# Recognizing a Mixed Helical Surface: A Three-Helix Binder on a DUF305 Protein

## The chemical problem

The target is a DUF305 domain-containing protein from Pseudomonadota. The site in question lies on its helices, where basic side chains, amides and small patches of hydrocarbon sit close together. A binder must answer all three: acids for the positive charges, hydrogen-bonding groups for the amides, and nonpolar surface for the rest. The binding verdicts below come from predicted structures, not from experiments.

Target sequence: MKFSLFLGAMLWCCTATVSAQHAGHHGATAPPASFIASSDRPYASLADDAMAIMDDGMRRAPTTGDPAHDFMSMMIPHHQGAIDMAKAILVHSNDRELRNLAQGIIVEQQNEINVMRAWLQRYQAAHGARADSTNADTRKDSHATH

Starting binder sequence: MSDDDDEEYFRLRAKFRRAGRRILRRTGDPELYERFRRIAAAALRSRNDDSYWALRMMLDDYYDEFVDEDDDD

This is the structural model for those sequences.
Amino acid sequence: MKFSLFLGAMLWCCTATVSAQHAGHHGATAPPASFIASSDRPYASLADDAMAIMDDGMRRAPTTGDPAHDFMSMMIPHHQGAIDMAKAILVHSNDRELRNLAQGIIVEQQNEINVMRAWLQRYQAAHGARADSTNADTRKDSHATH
Amino acid sequence: MSDDDDEEYFRLRAKFRRAGRRILRRTGDPELYERFRRIAAAALRSRNDDSYWALRMMLDDYYDEFVDEDDDD
């Protein structure tokens, strides 16, 4: 008995209408905890995972209301999503030019993530220097700052 | 800045230097060599597993073209 067969009848229609027409209908459910690229999975499934993980990371990105902080905080998961999609195509394509582009995306965006993390580290040190009374890292961090 | 990352860094750097010289020698294409060098330097600077994975795949792509003659001394 093939449960996926009845899925083809109804969900196929829904999938067809949702797949490309309405950019942005992602993340109906919790995404996978981490991205794993494997050629055993279809590229479309890998791309969906990368998008879902990115969307969740961007929604959960810490904010303080300072535009510089909030930009850096959100762009890290955004860049990781681009990296994950590049990994997905690298396990599915033998096109040399495409592979070189994807490899470049991974290394360049990772370096930008490192820059953003270093900037955030300095930001936290400058604002953590106001010294929460509990050096024990009470998690009254961003919640209480307004 | 783990010790494992330092070992991987030096291993990839050595492999990149050998591959880069082969690319230039076999193709005579200095622009290809410069692009390869920039990507490898960026990956080594990032010190990140995804960047190392990408660099390793790029090296494998180019090594497959150049027949491994004496890849390890």

On the target, K87, R96 and R99 supply positive charge; N100, Q103, Q110, N111 and N114 supply amides; L90, V91, I106 and V107 are nonpolar. The starting binder, a 73-residue minibinder, meets them with helix 2, helix 3 and the loop between. In its model, binder acids D50, D61 and E65 pair with K87, R99 and R96, while binder W53 packs on K87, L90, V91 and I106.

## Helix 2 against V107 and N100

Trial 1 combined E31->D/A42->L/M57->Q. With these mutations, the predicted association of the binder with the target seems to improve. Binder A42, on helix 2, had packed on V107 and made a backbone hydrogen bond to N111; L42 packed on V107, E108 and N111. On helix 3, M57 had packed on L90, while Q57 hydrogen-bonded to R99. Residue 31 had no steady target contact either way. Leucine's larger nonpolar surface probably suits V107, but the three shares cannot be separated. All three mutations were carried forward.

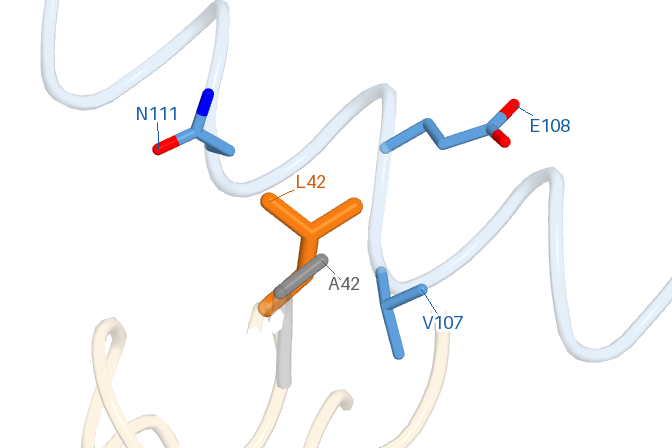
A42->L beside target residues V107, E108 and N111, with the old side chain gray, the new one orange and the target blue. Only one of the repeated predictions is pictured each time, with dashes for its possible hydrogen bonds; the text follows the consensus of the predictions, so the two can differ.

Trial 2 made one mutation on helix 2, R35->Y. Next to the best design so far, this variant was predicted to bind the target worse. R35 had only brushed N100, whereas Y35 hydrogen-bonded to the N100 backbone. Binder D50 lost its packing on I83, but also its unfavorable closeness to D84. The contacts do not explain the result, and R35 stayed.

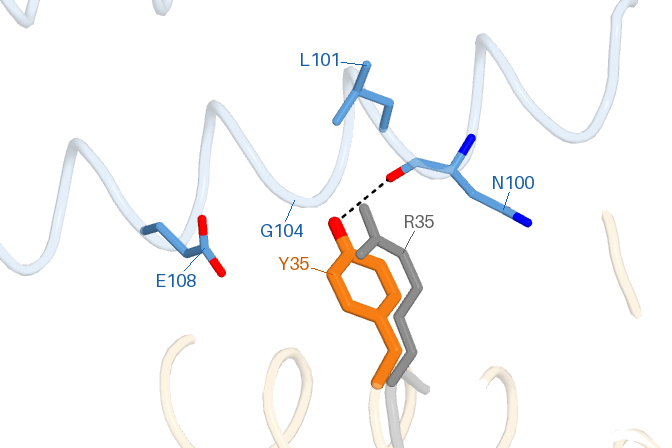
R35->Y near target residues N100, L101, G104 and E108.

Trial 3 combined R35->N/N48->D/E65->L. Our calculations indicated that the set strongly disfavored complex formation with the target. Beforehand, R35 grazed N100, loop residue N48 packed on Q110, and E65 on helix 3 formed a salt bridge with R96. The variant's modelled placement was too uncertain for its new contacts to be read. Leucine cannot pair with R96 as glutamate does, which may have contributed. The best design so far was unchanged.

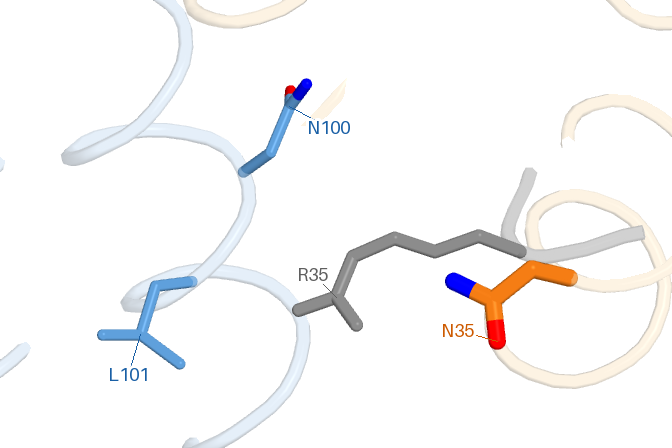
R35->N, laid onto the earlier design's pose, near target residues N100 and L101.

Trial 4 returned to the same helix 2 position with R35->K. The thing to know about this mutation is that it was predicted to weaken the interaction with the target. K35 kept the positive charge and touched N100 and Q103 only lightly, while the binder settled into a different pose. Charge alone evidently did not preserve the arrangement, though the contacts give no fuller reason. R35 was retained.

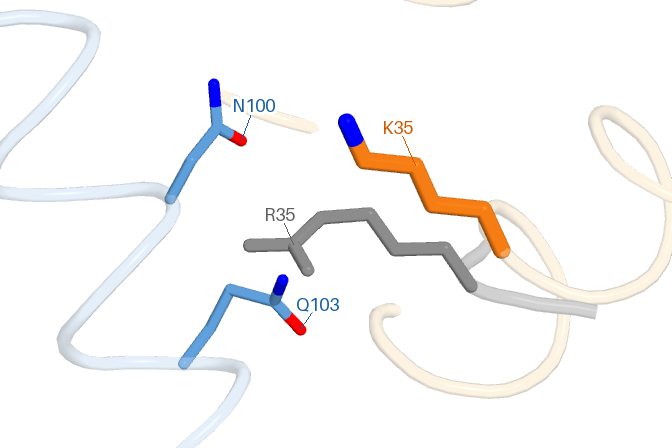
R35->K near target residues N100 and Q103, with the old binder laid onto the new pose.

## Helix 3 along L90, Q103 and I106

Trial 5 changed three helix 3 residues, W53->Y/M58->L/Y62->N. On this prediction, the set would make binding weaker. W53 had packed on K87, L90, V91 and I106; Y53 grazed the first three and missed I106. L58 still packed on Q103 and added N100, and N62 kept a hydrogen bond to N100. The smaller ring at 53 probably covered less nonpolar surface, although the mutations were not tested apart. None was kept.

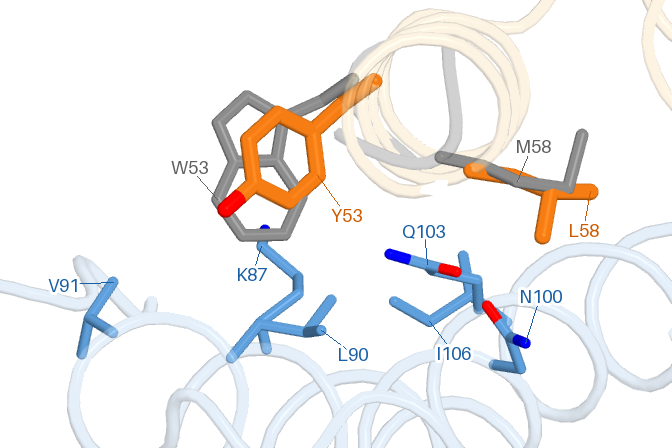
W53->Y and M58->L among target residues K87, L90, V91, N100, Q103 and I106.

Trial 6 combined A54->Y/Q57->L/M58->Q, also on helix 3. With these mutations, the predicted association of the binder with the target seems to deteriorate greatly. The parent had A54 packed on I106, Q57 hydrogen-bonded to R99, and M58 packed on Q103. No dependable placement emerged for the variant. Tyrosine may be too bulky where alanine sat, and leucine cannot replace glutamine's hydrogen bond, but the set does not say which mattered. The parent remained the best design so far.

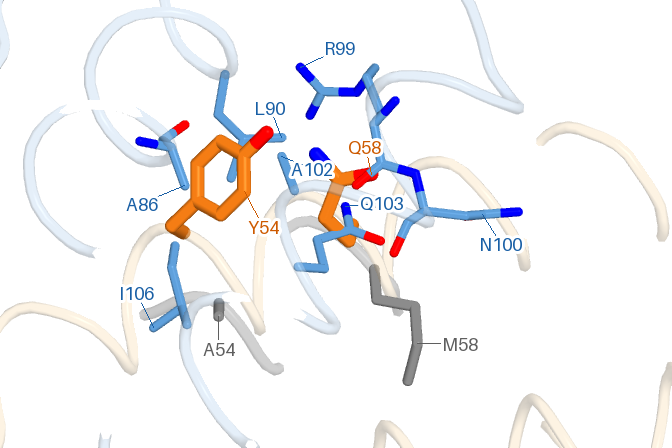
A54->Y and M58->Q, laid onto the earlier design's pose, near target residues A86, L90, R99, N100, A102, Q103 and I106.

## The amide patch and the loop

Trial 7 made the single mutation S46->N, near the end of helix 2. Next to the best design so far, this variant was predicted to bind the target better. S46 had merely brushed Q110 and N114. N46 hydrogen-bonded to the V107 backbone and to N114, and packed on Q110 and N111. Asparagine's larger polar side chain seems well matched to this amide-rich patch. N46 was carried forward.

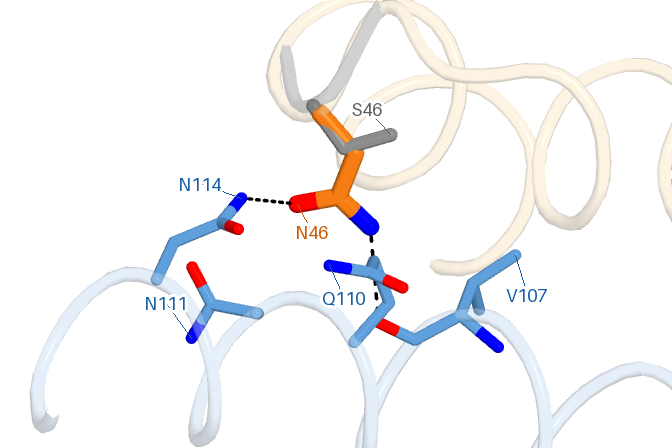
S46->N beside target residues V107, Q110, N111 and N114.

Trial 8 combined R35->L/Y62->F/E65->I. Our calculations indicated that the set strongly disfavored complex formation with the target. R35 had grazed N100, Y62 had lightly touched R96 and N100, and E65 had held a salt bridge with R96. The new pose could not be trusted in detail. All three replacements are nonpolar, probably a poor match for these polar neighbors. The parent was kept.

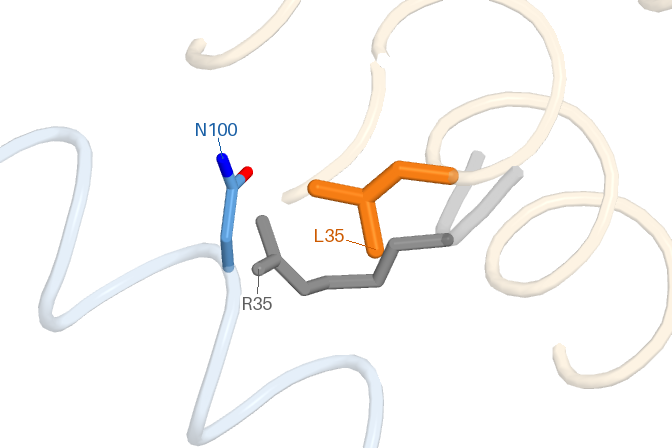
R35->L, laid onto the earlier design's pose, near target residue N100.

Trial 9 combined R35->H/N48->S/F66->M. The thing to know about this set is that it was predicted to strengthen the interaction with the target. H35 hydrogen-bonded to the N100 backbone and packed on N100, where R35 had only brushed it. In the loop, S48 kept the packing on Q110 but lost N48's hydrogen bond. Residue 66 had no steady target contact before or after. Histidine's polar ring may suit N100, yet Y35 made a similar hydrogen bond without benefit, so that bond alone is not an explanation. All three mutations were carried forward.

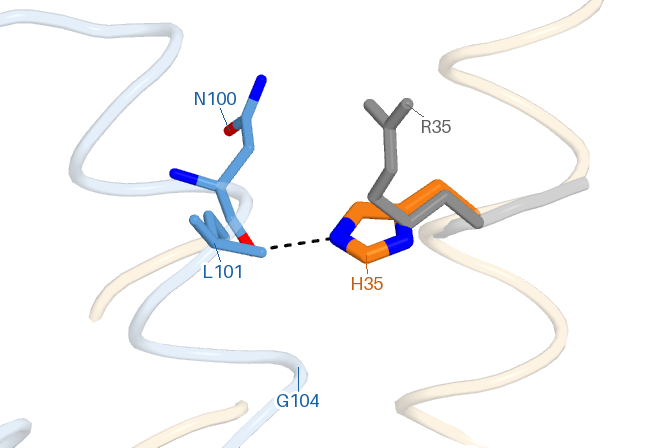
R35->H near target residues N100, L101 and G104.

## Residues outside the contact surface

Trial 10 combined D4->E/I23->L, both on helix 1, with L59->M on helix 3. On this prediction, the set would make binding stronger. None of these residues had a steady target contact before or after, and each swap preserved its general character, acidic or nonpolar. The contacts therefore offer no reason for the gain. All three mutations joined the best design so far.

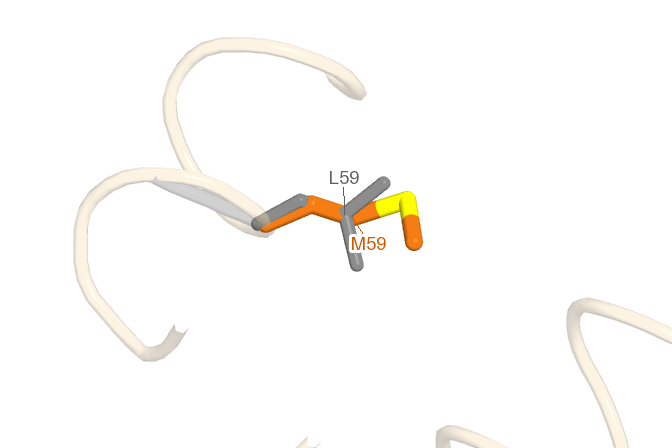
L59->M, with no target residue close enough to be drawn.

## Polar contacts from N111 to R99

Trial 11 combined H35->I/N46->S/Y62->S. With these mutations, the predicted association of the binder with the target seems to deteriorate greatly. H35 and Y62 had both hydrogen-bonded to N100 and packed on it, while N46 had hydrogen-bonded to the V107 backbone and packed on Q110 and N111. The variant's placement was too doubtful to interpret. Isoleucine cannot hydrogen-bond through its side chain, and serine is smaller than either residue it replaced, so contacts were probably lost. The set was dropped.

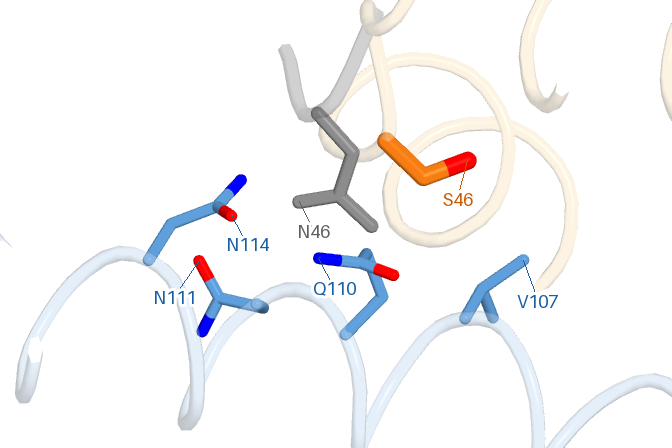
N46->S, laid onto the earlier design's pose, near target residues V107, Q110, N111 and N114.

Trial 12 combined S48->H in the loop with D61->Q/Y62->E on helix 3. Next to the best design so far, this variant was predicted to bind the target far worse. D61 had formed a salt bridge with R99, a hydrogen bond to Q103 and a backbone hydrogen bond to R96. Again, no reliable pose was available. Neutral glutamine cannot supply the charge that D61 offered R99, a likely but unisolated cost. D61 and its partners stayed.

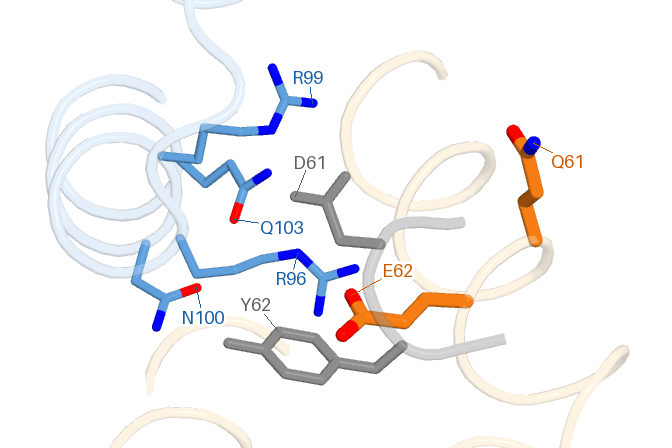
D61->Q and Y62->E, laid onto the earlier design's pose, near target residues R96, R99, N100 and Q103.

Trial 13 combined H35->W/R45->V/D61->Y. Our calculations indicated that the set disfavored complex formation with the target. W35 packed on N100 and Q103 but lost the hydrogen bond to the N100 backbone. V45 gave up R45's faint touch on N111. Y61 hydrogen-bonded to the backbones of N94 and R96, but could not replace the salt bridge with R99. That lost charge pairing may have outweighed the new contacts. The parent was kept.

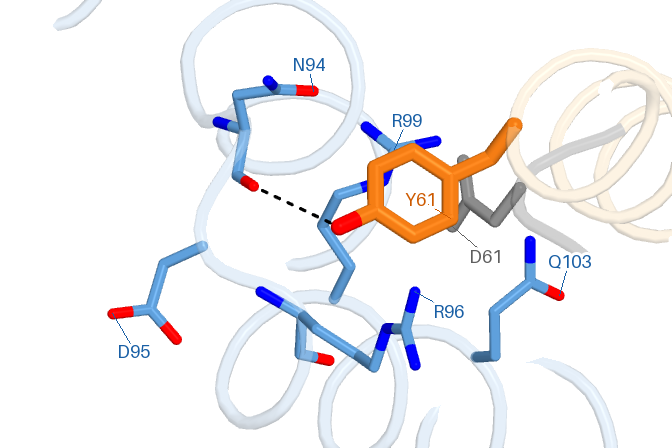
D61->Y near target residues N94, D95, R96, R99 and Q103.

## The nonpolar center and its charged rim

Trial 14 tested I39->H, on helix 2. The thing to know about this mutation is that it was predicted to weaken the interaction with the target. I39 had packed on Q103, G104 and V107. H39 kept the last two, and both packed on and hydrogen-bonded to E108, but left Q103 as the pose shifted. A polar ring is probably a poorer partner for V107 than isoleucine, even with a new hydrogen bond. I39 remained.

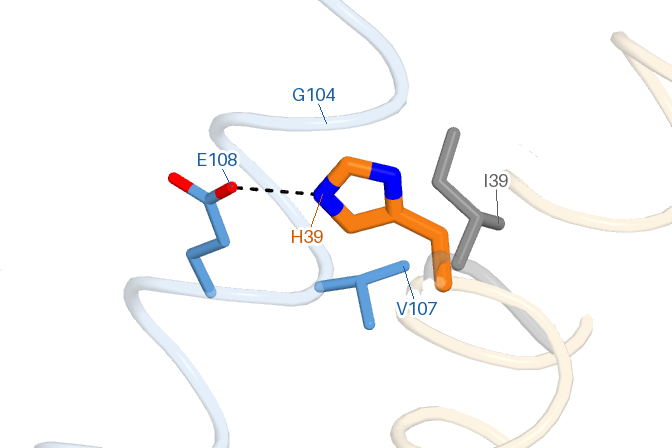
I39->H near target residues G104, V107 and E108, with the old binder laid onto the new pose.

Trial 15 combined R45->V/Q57->Y/D61->Y. On this prediction, the set would make binding much weaker. Y57 packed on L90 and V91 but lost Q57's hydrogen bond to R99; Y61 hydrogen-bonded to N94 and packed on R99 without a salt bridge. As the pose shifted, binder D29 gained a salt bridge with R96, while R38 lost its own with E108. Losing charge pairing at R99 and E108 may explain part of the decline. Nothing was carried forward.

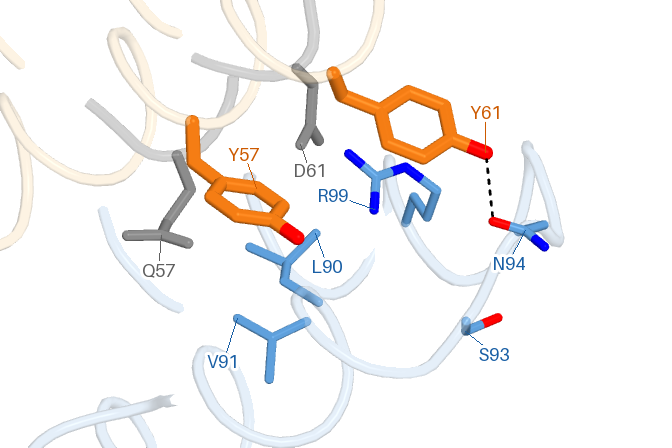
D61->Y and Q57->Y near target residues L90, V91, S93, N94 and R99, with the old binder laid onto the new pose.

Trial 16 combined R38->Y/L42->H/D61->V. With these mutations, the predicted association of the binder with the target seems to deteriorate greatly. Y38 kept a hydrogen bond to E108 but not R38's salt bridge. H42 packed only on V107, and V61 barely reached R99. The pose shifted too. Nonpolar valine cannot pair with R99, a plausible contributor among three changes. The parent stood.

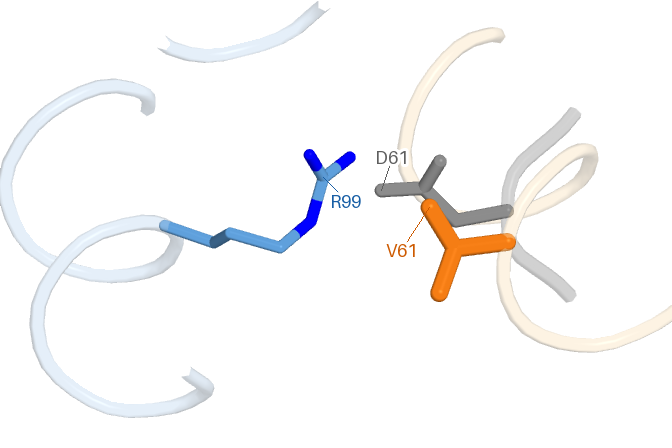
D61->V near target residue R99, with the old binder laid onto the new pose.

Trial 17 combined L32->D/A54->V/M58->F. Next to the best design so far, this variant was predicted to bind the target far worse. D32 gained a salt bridge with R96, V54 still packed on Q103 and I106, and F58 still packed on Q103. Elsewhere, however, I39 lost G104 and L42 lost E108 as the pose shifted. The contacts at the mutated positions do not account for so large a drop. The set was rejected.

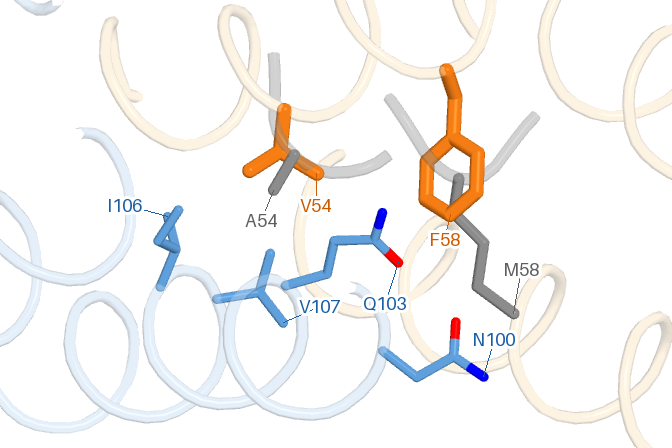
A54->V and M58->F near target residues N100, Q103, I106 and V107.

Trial 18 made the single mutation R38->H, on helix 2. Our calculations indicated that it was roughly neutral toward complex formation with the target. R38 had packed on E108 and formed a salt bridge with it; H38 kept the packing and made a hydrogen bond instead. That bond may have compensated for the lost charge pairing. With no predicted gain, R38 was retained.

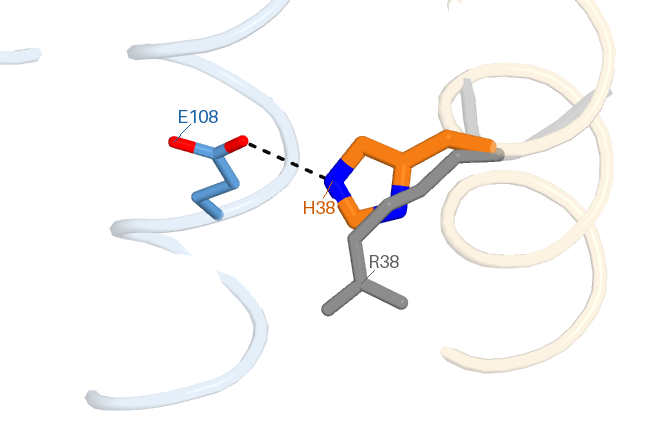
R38->H near target residue E108, with the old binder laid onto the new pose.

Trial 19 combined L42->I/R45->F/N46->F, all on helix 2. The thing to know about this set is that it was predicted to weaken the interaction with the target greatly. I42 packed on V107 but lost E108 and N111. F45 made no steady contact. F46 packed on N111 and N114 but lost N46's hydrogen bond to the V107 backbone. Phenylalanine's nonpolar side chain is probably unsuited to this amide patch. The parent was kept.

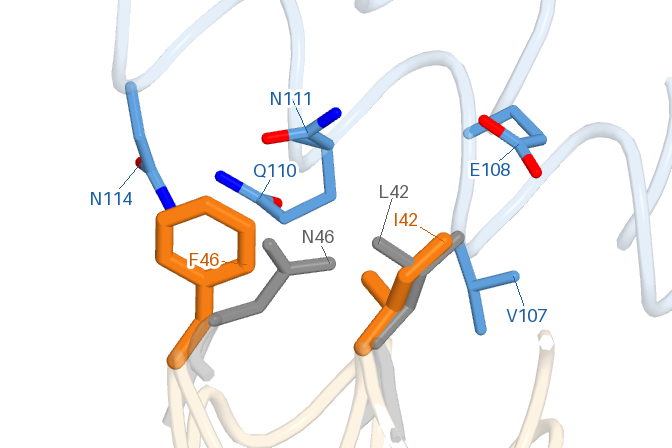
N46->F and L42->I near target residues V107, E108, Q110, N111 and N114.

## The finished complex

The overall best was the design reached in trial 10, carrying the mutations from trials 1, 7, 9 and 10. It was predicted to bind far better than the starting design, with a confidently modelled interface.

Final binder sequence: MSDEDDEEYFRLRAKFRRAGRRLLRRTGDPDLYEHFRRIAALALRNRSDDSYWALRQMMDDYYDEMVDEDDDD

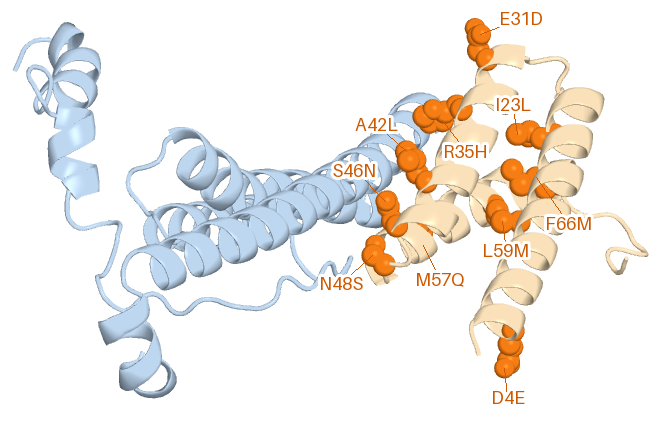
The whole final complex, with the target pale blue, the binder pale orange, and side chains that differ from the start shown as orange spheres.

## What this target wants from a binder

The predictions favor a nonpolar center on binder helix 2, with I39 and L42 against V107. Histidine at 39 was predicted to be worse on its own; isoleucine and histidine at 42 appeared only in losing sets. Position 46 calls for an amide: asparagine there is the clearest single gain. At 35, histidine came with a winning set, while tyrosine and lysine each lost alone. Position 38 accepts arginine or histidine opposite E108.

In the loop, serine at 48 belonged to a winning set and kept its packing on Q110. On helix 3, the predictions favor a broad aromatic, W53, over K87, L90, V91 and I106, a small A54 near I106, and Q57 and M58 beside Q103. D61 should keep its negative charge for R99: glutamine, tyrosine and valine all lost there, though always in company. Y62 should remain able to meet N100, and D50, never varied, pairs with K87.

What to avoid, on these predictions, is nonpolar bulk in the amide patch, loss of the acid facing R99, and heavy alteration of helix 3's contact residues. Most of those warnings rest on combined mutations, so they are best tested one position at a time. The gain from residues that never touch the target remains unexplained.